# Designing a nanobody against a bacterial acylphosphatase

The target is a bacterial acylphosphatase, an enzyme that hydrolyzes acyl phosphates. The binding site spans two of its helices and an adjoining loop and strand.

Target sequence: MKAKILQINVIGRVQGVFFREYTRRTAQKLGITGWVKNCPDGSVELMASGTNEQLDALITWLYHGSPNAEVQKVFSKVISPEQTFHSFEITF

The starting binder is a 116-residue nanobody: EVKLVESGGGLVQPGGSLRLSCAASGSSSSIKIMGWYRQTPGKQRDLVADIIPLDVILYGDSVKGRFTISRDNTKNTVYLQMNSLKPEDTAVYYCYGVVIYSRPYWGQGTQVTVSS

Numbering is sequential along each chain, not by an antibody scheme. Every replacement is in the binder, whose variable loops are CDR1, CDR2 and CDR3. All structures and effects on binding are computed, not measured.

## Variant 1

What does Tyr101Gly in CDR3 do to the starting design?

It ranks about level and is not kept. The tyrosine hydrogen-bonds to target Asp56 and lies against Ile59 and Tyr63, whereas glycine only grazes Tyr63. Binder Ile100 now leans on that target tyrosine, which may offset the loss.

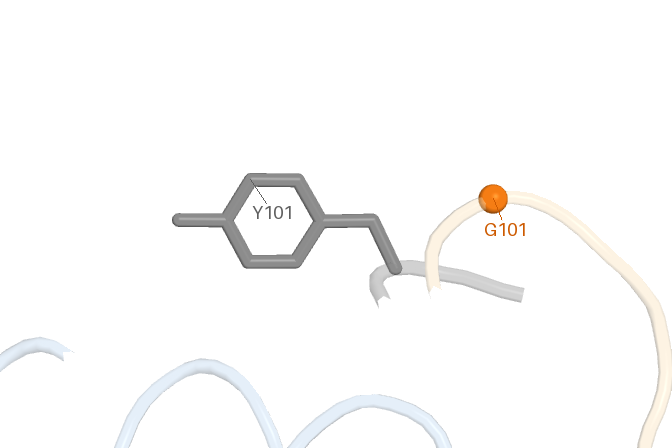
Tyr101Gly, with the old binder laid onto the new pose and no target residue near enough to draw; close-ups show old side chains gray, new ones orange and target residues blue. In every panel, a dashed line is a polar contact in that particular model; some don't hold up in repeat predictions, and the text doesn't count them.

## Variant 2

How does Ile100Arg in CDR3 compare with the starting design?

It is predicted to boost binding and becomes the best design so far. Isoleucine hardly reaches target Thr60, but the long, positive arginine rests against target Asp56 and forms a salt bridge with it. Binder Tyr101 also settles against that aspartate. The charge pairing probably explains the gain.

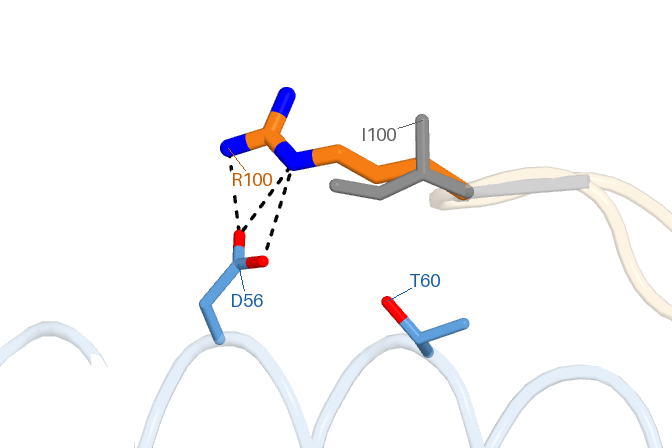
Ile100Arg beside target Asp56 and Thr60.

## Variant 3

What follows from Ile52Tyr in CDR2 together with Arg100Ser in CDR3?

The pair scores far below the best design so far, and no reliable pose emerges. Serine cannot keep the salt bridge to target Asp56, and tyrosine may be too bulky where isoleucine meets target Leu30. Either could be responsible.

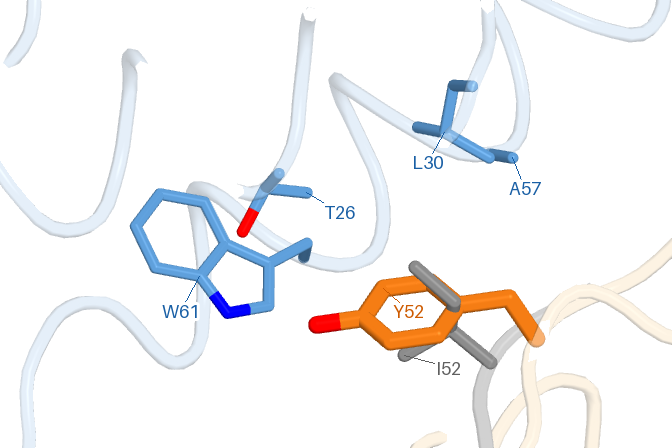
Ile52Tyr with target Thr26, Leu30, Ala57 and Trp61.

## Variant 4

How does Val98Met in CDR3 fare?

The ranking hardly moves, so it is set aside. Valine touches target His64, and the longer methionine also reaches Thr60 and Tyr63. Binder Tyr37 and Trp106 gain contact with His64, but Tyr37 loses a hydrogen bond to the target's Gly65 backbone, so the changes may cancel.

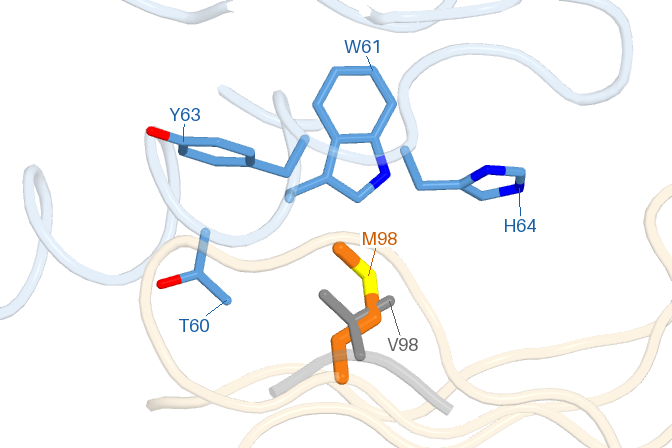
Val98Met with target Thr60, Trp61, Tyr63 and His64.

## Variant 5

What happens with Pro53Glu in CDR2 and Pro104Met in CDR3?

This variant underperforms the best design so far in silico. Glutamate keeps proline's contact with target Ala57 and hydrogen-bonds to Thr60, but brings negative charge close to Asp56. Methionine meets target His64 as proline did. Repulsion or the loss of proline's rigidity could contribute, though neither replacement is isolated.

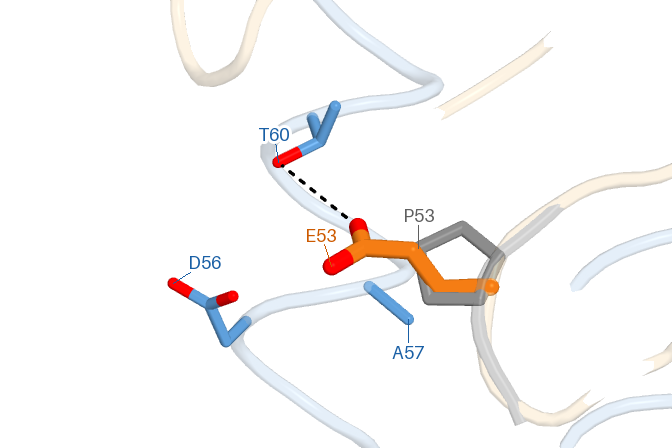
Pro53Glu near target Asp56, Ala57 and Thr60.

## Variant 6

Where does the CDR3 pair Tyr101Ile and Arg103Phe rank?

It ranks lower than the best design so far. Isoleucine retains target Ile59 and Tyr63 but gives up Thr60 and the hydrogen bond to Asp56. Phenylalanine lies against target Val71 and Gln72, where arginine only brushed Val71 and Tyr63. Binder Arg100 also packs less against target Asp56, so looser contact there may outweigh the added nonpolar surface.

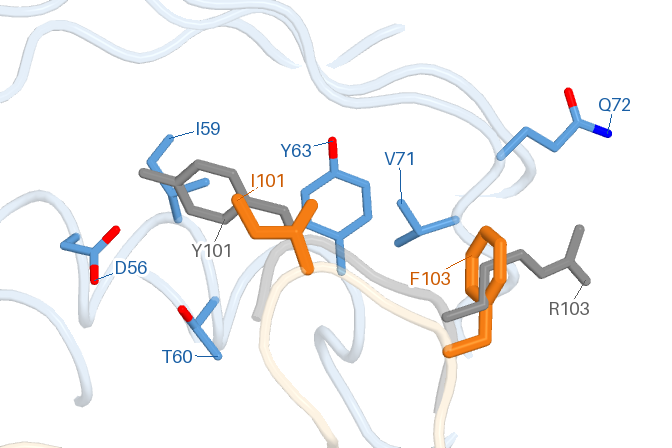
Tyr101Ile and Arg103Phe with target Asp56, Ile59, Thr60, Tyr63, Val71 and Gln72.

## Variant 7

What is the effect of Ile52Asp and Leu54Arg, both in CDR2?

They are predicted to diminish binding sharply, leaving no trustworthy pose. The original side chains rest on target Leu30 and on Glu53 and Gln54, respectively. Arginine could in principle pair with the glutamate, but a charged aspartate beside leucine is probably costly. Their separate effects are unknown.

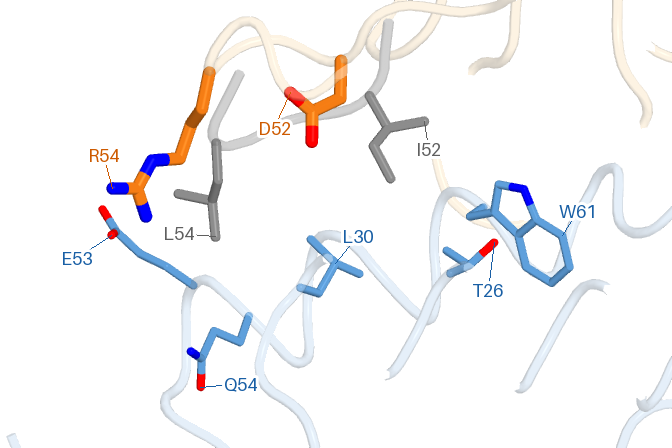
Ile52Asp and Leu54Arg laid onto the earlier pose, with target Thr26, Leu30, Glu53, Gln54 and Trp61.

## Variant 8

How does Ser102Gly in CDR3 compare?

It scores on a par with the best design so far and is not adopted. Both residues only skim target Tyr63, so the serine hydroxyl seems to add little here.

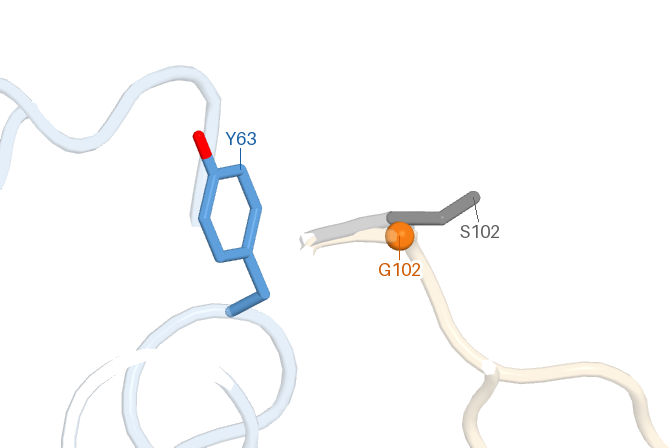
Ser102Gly near target Tyr63.

## Variant 9

What comes of combining Pro53Val in CDR2 with Ser102Ile in CDR3?

The combination ranks far lower than the best design so far. Valine still meets target Ala57, and isoleucine, like serine, scarcely touches Tyr63. Elsewhere, binder Ile57 gains a backbone hydrogen bond to target Lys29, but binder Tyr37 and Arg45 lose theirs to the target backbone at Gly65 and Pro67. Binder Leu54 also leaves target Gln54. The whole pose may have shifted, through either replacement.

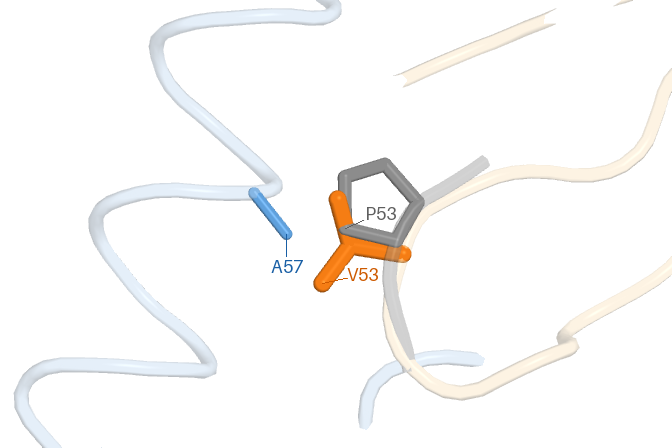
Pro53Val beside target Ala57.

## Variant 10

How do Leu54Phe in CDR2 and Tyr101Ala in CDR3 perform together?

They underperform badly in silico, and the pose becomes uncertain. Phenylalanine may fit poorly where leucine meets target Glu53 and Gln54, while alanine lacks tyrosine's reach across Asp56, Ile59, Thr60 and Tyr63. Glycine was tolerated at 101, but before Arg100 was present, so that does not settle the cause.

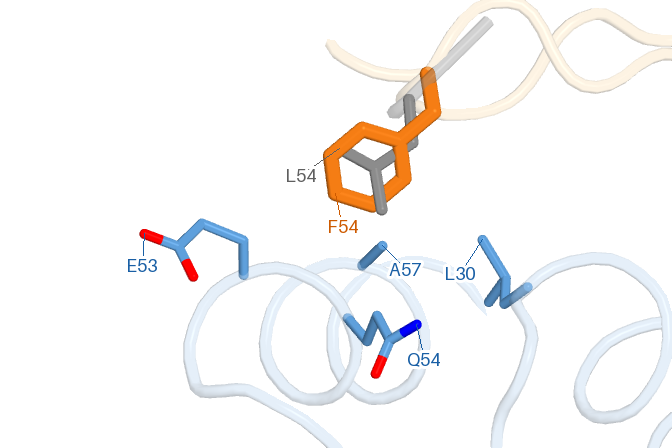
Leu54Phe with target Leu30, Glu53, Gln54 and Ala57.

## Variant 11

What does Pro104Ser in CDR3 do?

Predicted binding is essentially unchanged, and proline stays. Serine swaps proline's packing against target His64 for a hydrogen bond to it, apparently an even trade in this setting. Binder Tyr37 gains packing on His64 but loses its bond to the target's Gly65 backbone.

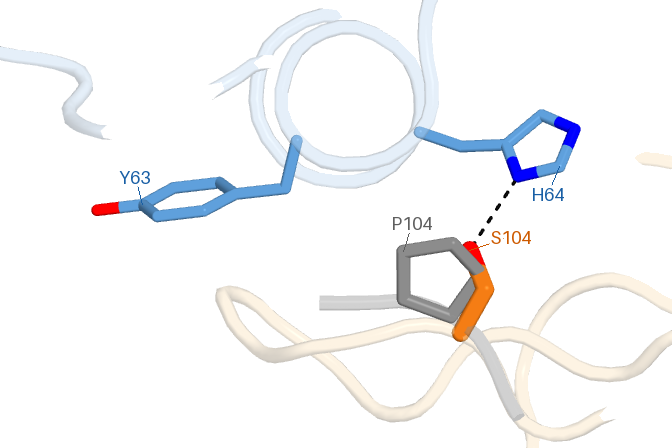
Pro104Ser with target Tyr63 and His64.

## Variant 12

How does the CDR3 pair Val98Met and Val99Leu fare?

It outperforms the best design so far in silico and takes its place. Methionine again extends from target His64 to Thr60 and Tyr63, while leucine, like valine, only brushes Thr60. Binder Tyr101 gains a backbone hydrogen bond to that threonine, although binder Tyr96 leaves target His64. Since Val98Met alone made no clear difference, leucine may help by adjusting the loop, perhaps only alongside methionine.

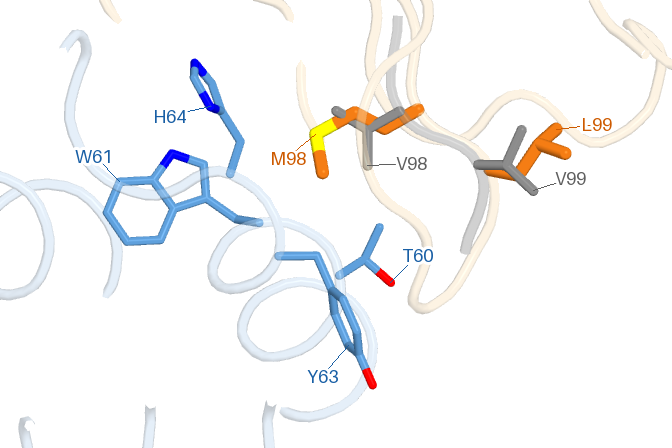
Val98Met and Val99Leu with target Thr60, Trp61, Tyr63 and His64.

## Variant 13

What does Pro104Ser do with Met98 and Leu99 in place?

It scores below the best design so far. Serine now barely reaches target His64, which hydrogen-bonds to binder Tyr96 instead. Binder Arg100 and Tyr101 lose packing on target Asp56, and Tyr101 loses its backbone bond to Thr60. This version of the loop may depend on proline's stiffness more than the earlier one did.

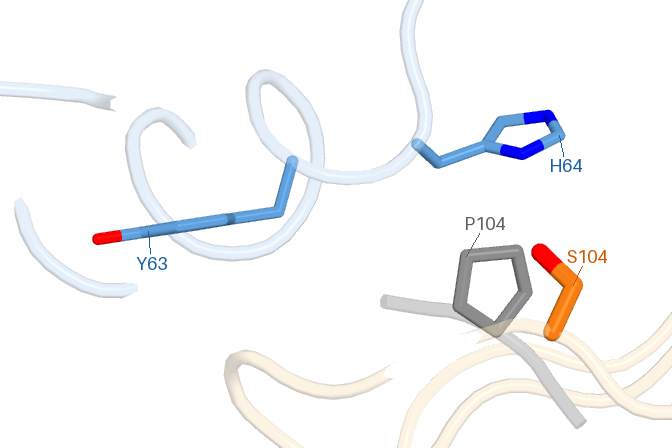
Pro104Ser near target Tyr63 and His64.

## Variant 14

What is the result of Tyr101Lys in CDR3?

The replacement is predicted to diminish binding. Lysine forms a salt bridge with target Asp56 and keeps the Ile59 and Tyr63 contacts and the backbone bond to Thr60. However, tyrosine's packing on Asp56 and Thr60 disappears, and binder Met98 leaves Thr60 too. With binder Arg100 already pairing with the aspartate, the ring seems more useful than another charge.

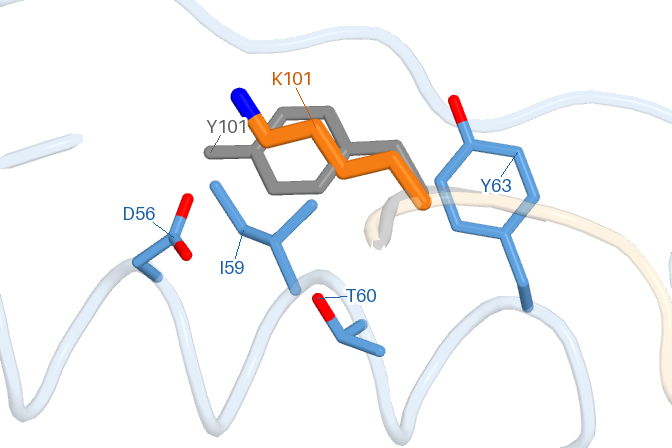
Tyr101Lys with target Asp56, Ile59, Thr60 and Tyr63.

## Variant 15

Where does Ile31Leu in CDR1 rank?

It ties, roughly, with the best design so far and is left out. Neither of these similar side chains makes lasting contact with the target. Binder Met98 loses touch with target Thr60, at no evident cost.

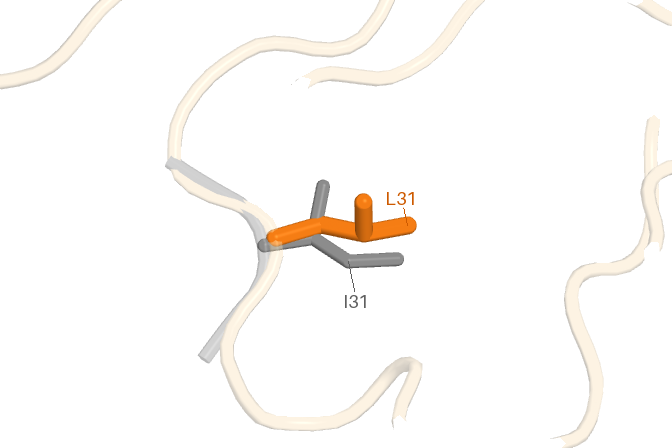
Ile31Leu, with no target residue close enough to draw.

## Variant 16

How does Pro53Met in CDR2 perform?

It ranks lower than the best design so far. Methionine keeps proline's contact with target Ala57 and adds Asp56 and Thr60, so lost contacts do not explain the result. Every variant replacing this proline has fallen behind, suggesting that its ring helps shape CDR2.

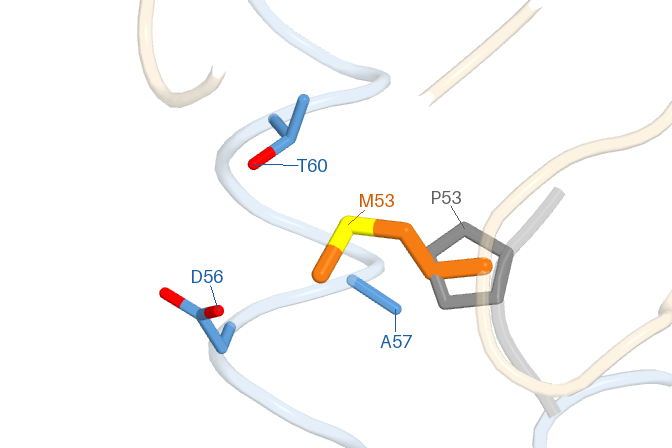
Pro53Met with target Asp56, Ala57 and Thr60.

## Variant 17

What happens when Ser28Ala in CDR1 accompanies Ser102Gly in CDR3?

The pair scores far below the best design so far. Position 28 makes no lasting target contact with either residue, and position 102 still only grazes target Tyr63. Binder Met98 leaves target Thr60, but that also happened harmlessly with Ile31Leu, so the contacts do not explain the drop. Ser102Gly was neutral only in an earlier design and cannot be cleared.

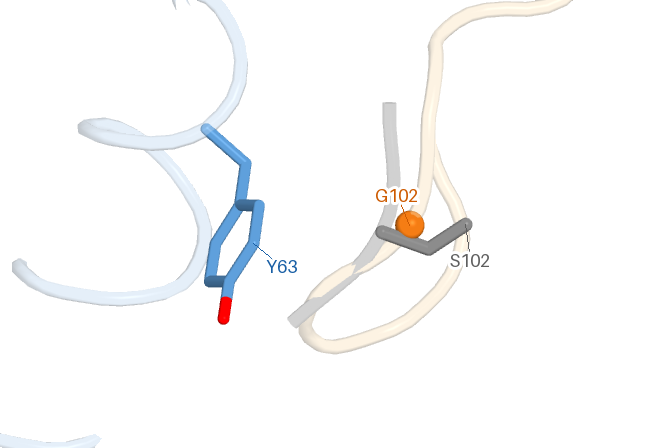
Ser102Gly beside target Tyr63.

## The resulting design

The overall best is variant 12, carrying Val98Met, Val99Leu and Ile100Arg. It ranks far higher than the start, and its interface is predicted with confidence.

Final sequence: EVKLVESGGGLVQPGGSLRLSCAASGSSSSIKIMGWYRQTPGKQRDLVADIIPLDVILYGDSVKGRFTISRDNTKNTVYLQMNSLKPEDTAVYYCYGMLRYSRPYWGQGTQVTVSS

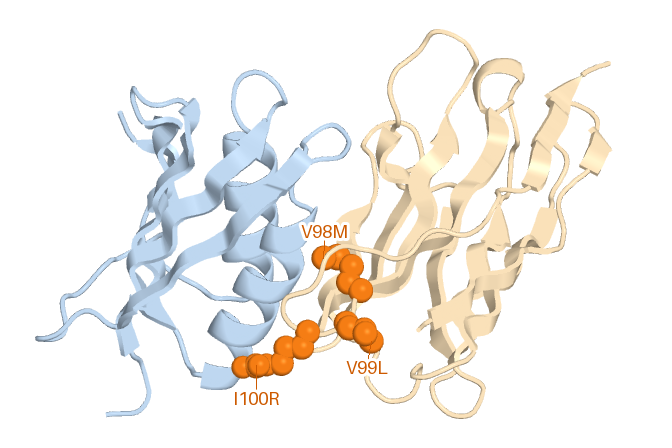
The final complex, with the target pale blue, the binder pale orange and side chains differing from the start as orange spheres.

## What this target wants

The predictions favor a CDR3 that covers the target helix from Asp56 to His64. Binder position 100 suits a long, positive side chain paired with target Asp56, and 101 an aromatic ring that can also hydrogen-bond to it. Methionine at 98 with leucine at 99 is favored as a pair, supported by proline at 104.

In CDR2, the predictions favor keeping proline at 53 and aliphatic side chains at 52 and 54, facing target Ala57, Leu30 and the Glu53–Gln54 pair, respectively. Other contacts persist but were never varied: binder Ile33 on target Thr60 and Trp61, framework Tyr37 hydrogen-bonding to target His64, framework Gln44 and Arg45 at target Asn68, and framework Asp61 pairing with target Arg25.

The predictions disfavor replacing binder Pro53, or trading Tyr101 away once Arg100 is present. Charged or aromatic residues at 52 and 54, and negative charge near target Asp56, also look best avoided, although that evidence comes only from paired replacements.